# Substitutions in a minibinder against ribosomal RNA small subunit methyltransferase D

The binder covers a patch where a helical phenylalanine lies near a histidine, a glycine-rich loop and several arginines. This surface belongs to ribosomal RNA small subunit methyltransferase D from Idiomarinaceae.

Target sequence: MRPTGKRSSHKSTQSTRGSQASATKPARGAGHIRIIGGRWRGRKLPVPDLPGLRPTTDRVKETVFNWLQFEVHDKRVLDAFAGTGSLGFEALSRGARSVTFVEKARSAAAQLTANVHTLNAQANTHVCHQDALEYLAHTSETFDLVLLDPPFEHGFLSTAIEHLKLRNLVVPDGWIYLESESSLTVVAPENWRLHREKKMGQVICRLYQVMH

Starting minibinder, 76 residues: MYPAFDKMTPEEKELFLAKLAYIARKYPGFGPADQVWAFYQFGDWLAANGIDEDEVILEDVEAFFDALDEHLERHQ

The two are predicted to dock like this:
């Protein structure tokens, strides 16, 4: 049984949820993500019901982590546009040494922290309440795997790629996962080898490896 | 599907520990965290290949360890 600290979001409701929103009703249904593999397989975690917060689908997670099959174990992972943390929690479940979640929205960052505590994963995580592009511009950390799933149609991806390249934030032989709207042309650095690419409905998933 | 260790039944714990012991013998350089990882990685590998955990045959186990050995030889 999942935690039930609910309130909520709704459905066909009348725009009108506001007045009864007593703020006491916990979210239900669409307010969860599911871990699909690793040590926490089947576990569901609550997420905030925020406009524009798009959870990664189970099918996308299956594809990406099948591409990364053995590559996540004991690795330092960045979930740069964390949102619900769907990708980062999946990486933790599959044996990542650490996951850094970067999330700008206060309520989403708070929920990430709460989910870290629910999983007892504090020793293996860092939740950074910060703008992703600012984090990438200034961090002193390097990573073995970076997960980039920015909000679509804002140009964030090209700036993120530029920071990753210019600051060498991904180690040699490290991995970069990019998720974007399917119409986007990605211009990757010459030393990033495209390893996998798959269109999945309205998104395109790309996995690059950093070459020497 | 194996739940987190503290959620396992006694029977599940016994099987889990037996599988960890097998992994430890096969890979003497693995520490405990690697052993636990490999245990869950087998389940993920089965799922990725469409193999039901209740229908596992010896060839599936051999294929998994062959894939893991190949990965380890590449040094990642």

Every structure and outcome here comes from a structure prediction model, with no measurement of binding. Each variant is built on the incumbent, the best design so far, and compared with it.

## Asp54Glu

Binder Asp54 sits in a loop and makes no lasting contact with the target. With glutamate there, the variant is expected to be a stronger binder and becomes the incumbent. Glu54 keeps the charge and also lacks a stable partner. The binder shifts position, but the contacts do not explain the gain.

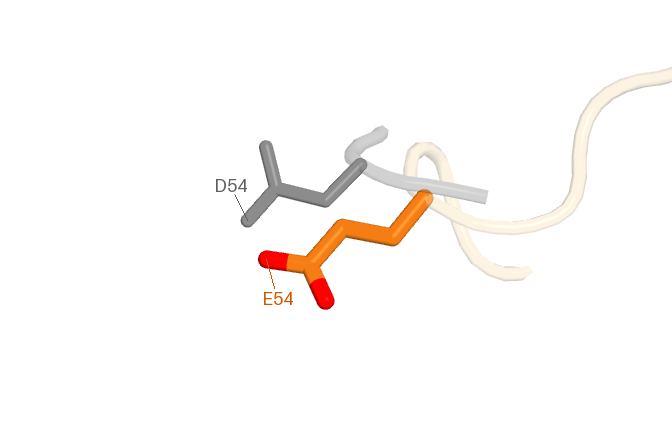
Asp54Glu, with the old side chain gray and the new one orange; target residues, blue in other close-ups, are too distant to draw. Throughout, dashed lines are the polar contacts of just the one model drawn; the text follows the consensus of the predictions, so the two can differ.

## Tyr2Arg and Tyr40Trp

Binder Tyr2, in a loop, grazes target Arg41, while Tyr40 in helix 3 rests against target Gly38 and Arg39. By the model, the variant is far less likely to bind, and both substitutions are dropped. No reliable placement emerges. A larger ring may crowd the target loop, or the new arginine may be repelled by it; the effects cannot be separated.

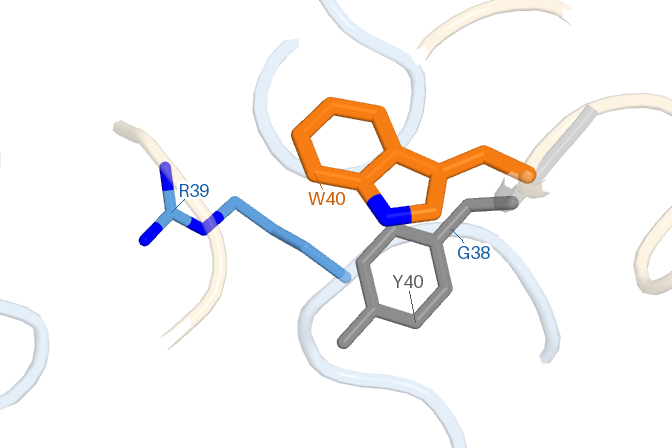
Tyr40Trp beside target Gly38 and Arg39.

## Ala4Ser

Binder Ala4 in helix 1 makes only glancing contact with target Arg39. Predicted binding is about the same with serine, so the incumbent stays. Ser4 brushes the same arginine, suggesting that the hydroxyl finds little to do.

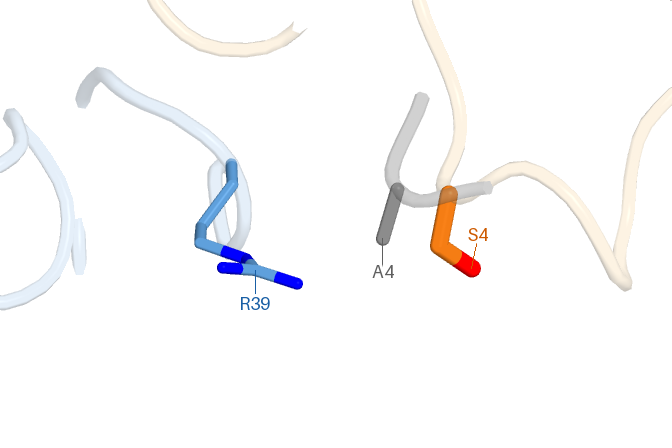
Ala4Ser beside target Arg39.

## Asp34Glu

In helix 3, binder Asp34 hydrogen-bonds to target His73. The glutamate variant is expected to be a much weaker binder and is set aside. The model cannot place it with confidence. Since the charge is unchanged, the extra methylene probably carries the carboxylate out of position for the histidine.

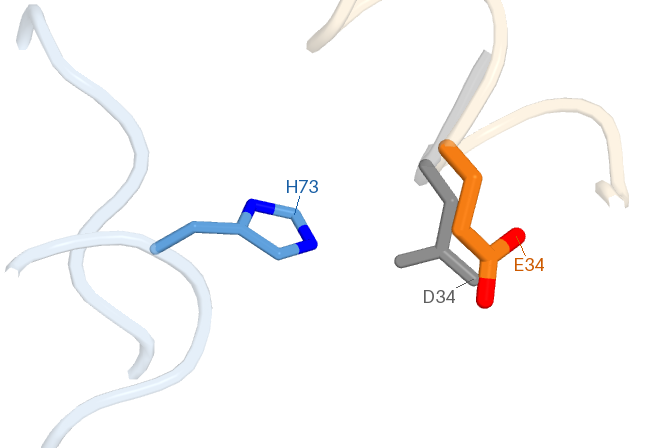
Asp34Glu next to target His73.

## Asp44Lys

Binder Asp44, also in helix 3, lies against target Gly37, hydrogen-bonds to the Gly38 backbone and forms a salt bridge with Arg94. Lysine makes binding far less likely, by the model, and is not kept. There is no dependable bound arrangement. Reversing the charge probably turns attraction to Arg94 into repulsion, besides removing a hydrogen-bond acceptor.

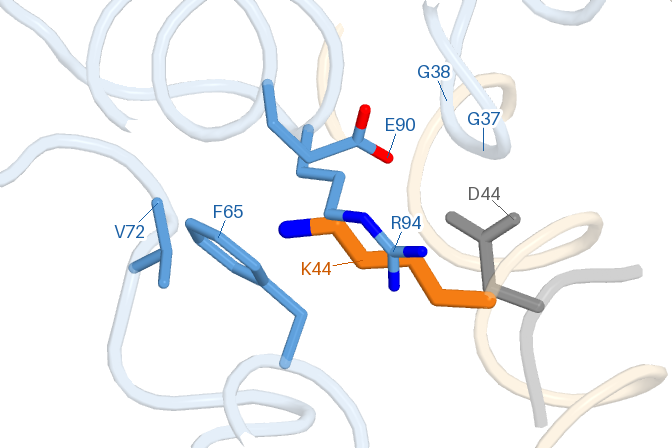
Asp44Lys laid onto the earlier design's pose, among target Gly37, Gly38, Phe65, Val72, Glu90 and Arg94.

## Ala67Ser

Binder Ala67 in helix 4 sits against target Phe70. A much weaker binder is expected from this substitution, and alanine stays. The model finds no convincing complex. A hydroxyl may be costly to bury against the nonpolar ring without a hydrogen-bond partner.

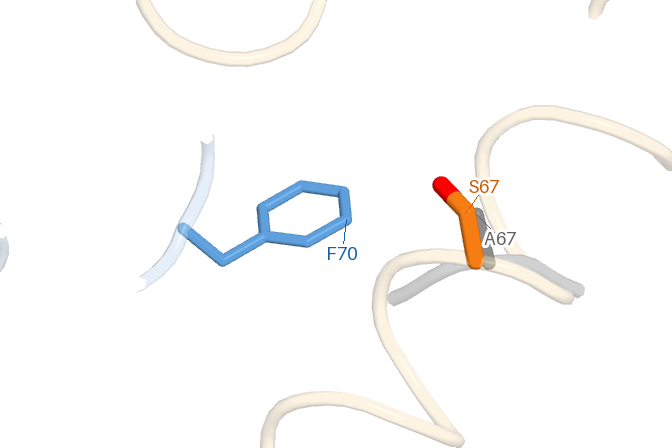
Ala67Ser laid onto the earlier design's pose, beside target Phe70.

## Pro3Glu

Binder Pro3 in helix 1 has no persistent target contact. The variant is expected to be a much stronger binder and takes over as incumbent. Glu3 forms a salt bridge with target Arg41. As the binder repositions, its Trp37 gains a hydrogen bond to target His73 and its Met1 leaves Arg41. The new charge pair plausibly drives the gain, though removing proline may also free the backbone.

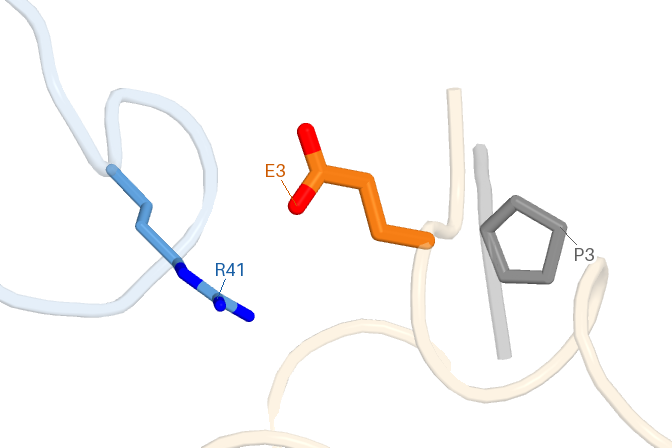
Pro3Glu near target Arg41, with the old binder laid onto the new pose.

## Lys7Ala

Binder Lys7 in helix 1 has no regular partner on the target. By the model, this variant is far less likely to bind, and the incumbent stands. Ala7 has no partner either, but the binder moves, losing the Glu3 salt bridge and the Trp37 hydrogen bond to target His73, while its Glu55 meets target Arg2. The lost bonds may account for the decline, though why they break is unclear.

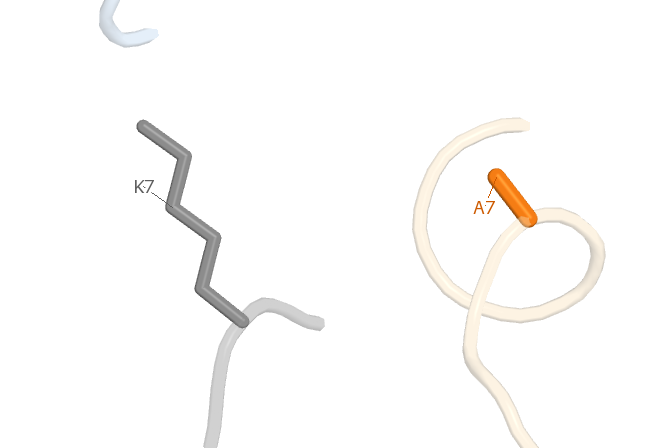
Lys7Ala with the old binder laid onto the new pose and no target residue near enough to draw.

## Met1Pro

Binder Met1, in the terminal loop, no longer holds a stable target contact. The proline variant is expected to be a much weaker binder and is discarded. Pro1 gains no contact, and the binder shifts, losing the same Glu3 and Trp37 bonds. The effect appears indirect, perhaps through the way the terminus positions Glu3.

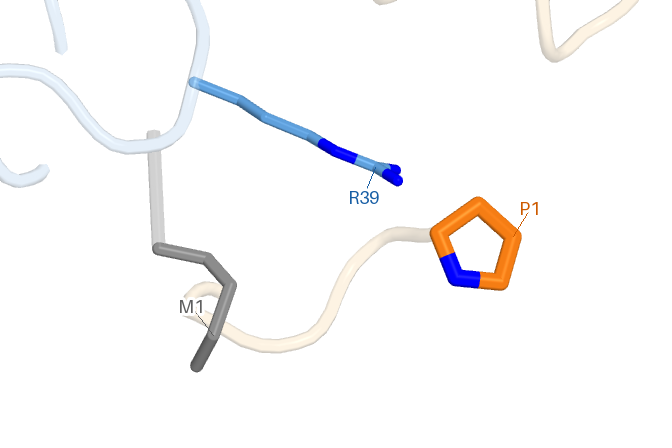
Met1Pro near target Arg39, with the old binder laid onto the new pose.

## Lys7Ala and Met8Leu

Neither binder Lys7 nor Met8, in the adjoining loop, consistently touches the target. The variant is about as likely to bind as the incumbent, by the model, and is not adopted. Neither new residue engages the target. The earlier penalty for Lys7Ala is absent, suggesting that its effect depends on the surrounding sequence.

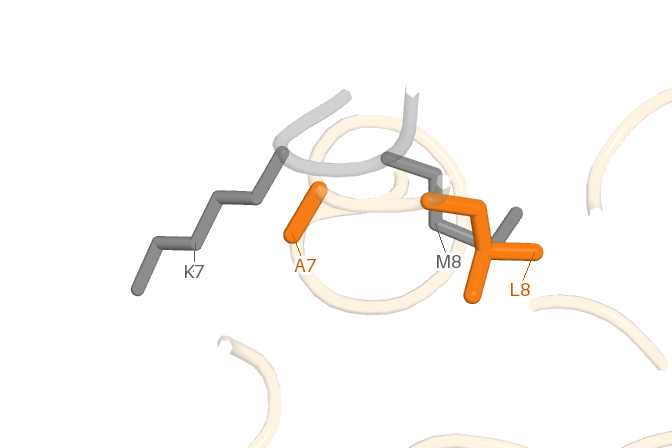
Lys7Ala and Met8Leu, with no target residue near enough to draw.

## Leu68Phe

Binder Leu68 in helix 4 only brushes target Phe70 in the incumbent. With phenylalanine, a much weaker binder is expected, so leucine remains. The variant has no trustworthy placement. The rigid, larger ring may crowd Phe70 or disturb the packing of the binder's own helices.

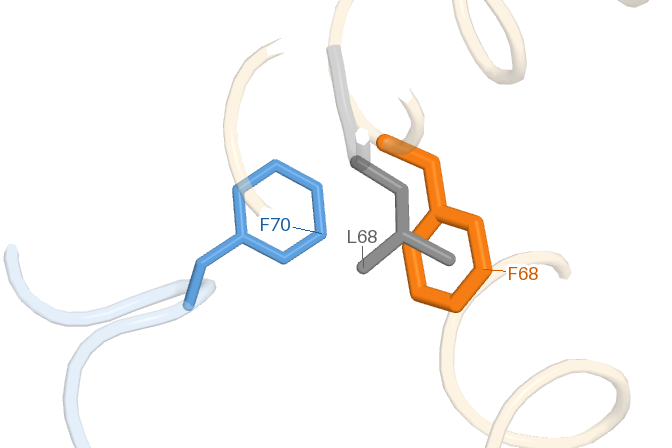
Leu68Phe beside target Phe70.

## Asp60Leu and Ala67Lys

In helix 4, binder Asp60 forms a salt bridge with target Arg7, and Ala67 meets target Phe70. The model makes this variant far less likely to bind, and neither substitution is carried forward. Its position on the target is unresolved. Leucine cannot keep the salt bridge, and lysine brings bulk and charge to a site where even serine fares poorly. Either or both could be responsible.

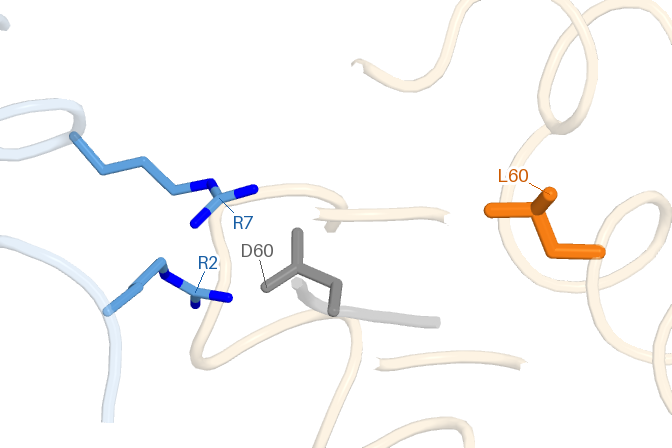
Asp60Leu laid onto the earlier design's pose, near target Arg2 and Arg7.

## Met8Leu

Binder Met8, the loop residue without a lasting target contact, is now replaced alone. Expected binding is essentially unchanged, and the incumbent is retained. The binder shifts, but Leu8 finds no partner, so this position seems to accept either hydrophobic side chain.

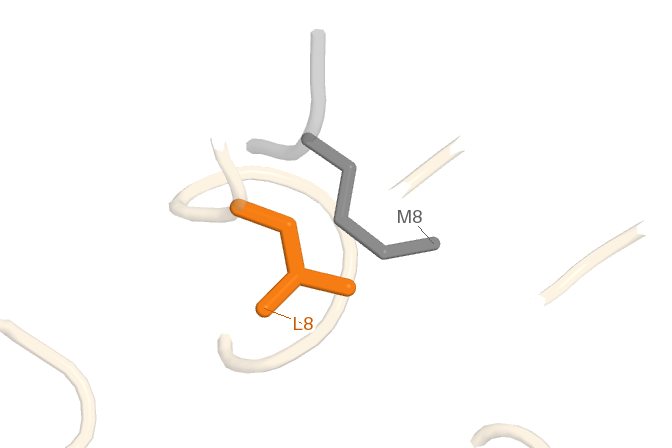
Met8Leu, with no target residue close enough to show.

## Lys7Ala and Gln41Ala

Binder Lys7 has no stable target contact, whereas Gln41 in helix 3 leans on target Phe70. This variant is expected to be a stronger binder, and both substitutions enter the incumbent. Ala7 remains unengaged, Ala41 just grazes Phe70, and binder Glu55 now rests against target Lys6. Removing a polar amide beside the ring may help, but Gln41Ala is not tested alone, so the gain belongs to the pair.

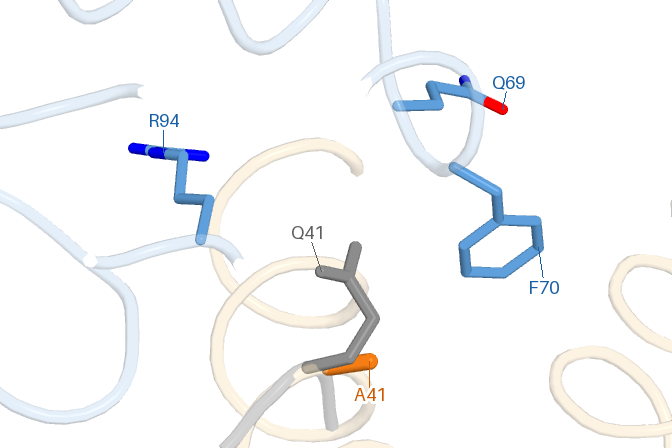
Gln41Ala among target Gln69, Phe70 and Arg94.

## His71Ile

Binder His71 in helix 4 contacts both Phe70 and Glu71 of the target. By the model, binding is far less likely with isoleucine, and histidine is kept. Ile71 reaches only Phe70, and as the binder shifts, its Glu55 parts from target Lys6. A polar ring probably suits this boundary between aromatic and acidic residues better than a branched hydrocarbon does.

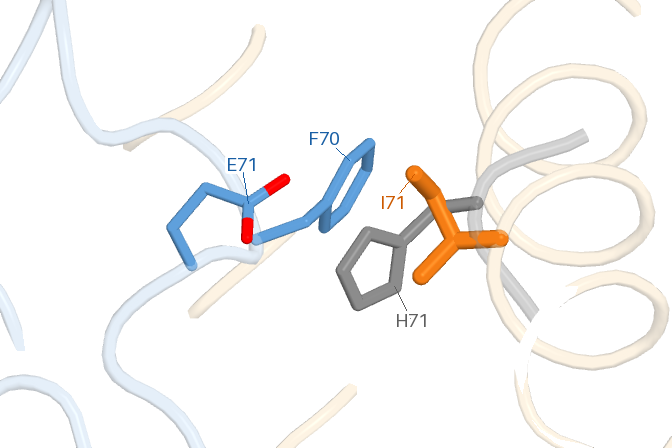
His71Ile beside target Phe70 and Glu71.

## The resulting design and what the predictions favor

The best design carries Pro3Glu, Lys7Ala, Gln41Ala and Asp54Glu. It is expected to be a much stronger binder than the starting design, and its interface is predicted with confidence.

Final sequence: MYEAFDAMTPEEKELFLAKLAYIARKYPGFGPADQVWAFYAFGDWLAANGIDEEEVILEDVEAFFDALDEHLERHQ

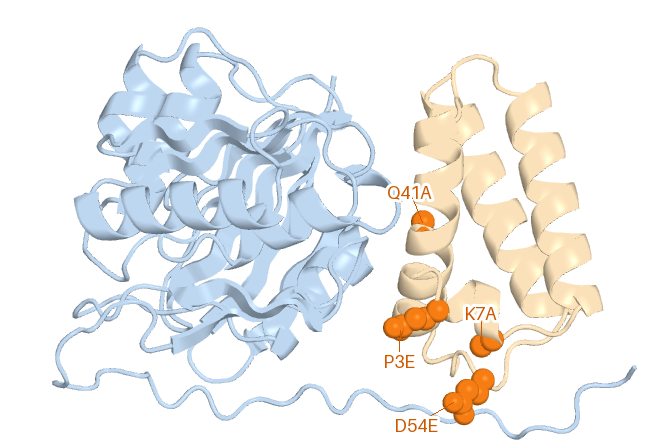
The whole final complex, with the target pale blue, the binder pale orange and side chains that differ from the start as orange spheres.

The predictions favor a largely nonpolar pocket around target Phe70, formed by binder Trp37, Trp45, Phe64, Ala67, Leu68 and His71. Among the residues tried, they prefer small, nonpolar alanine at 67, leucine at 68 and histidine at 71. Binder Tyr40 covers target Gly38 and Arg39, although its importance is not isolated.

Around that pocket, they favor acidic binder residues: a short aspartate at 34 for target His73, Asp44 for the Gly38 backbone, and Glu3 for Arg41, which binder Glu53 also pairs with. Binder Arg74 and His75 add polar contacts to target Glu71 but are not varied.

The predictions disfavor a longer acid at 34, positive charge at 44, polarity at 67, a bulky ring at 68 and isoleucine at 71. Positions without direct contacts, such as 1, 7 and 54, also need care, because changing them can move the whole binder in the model.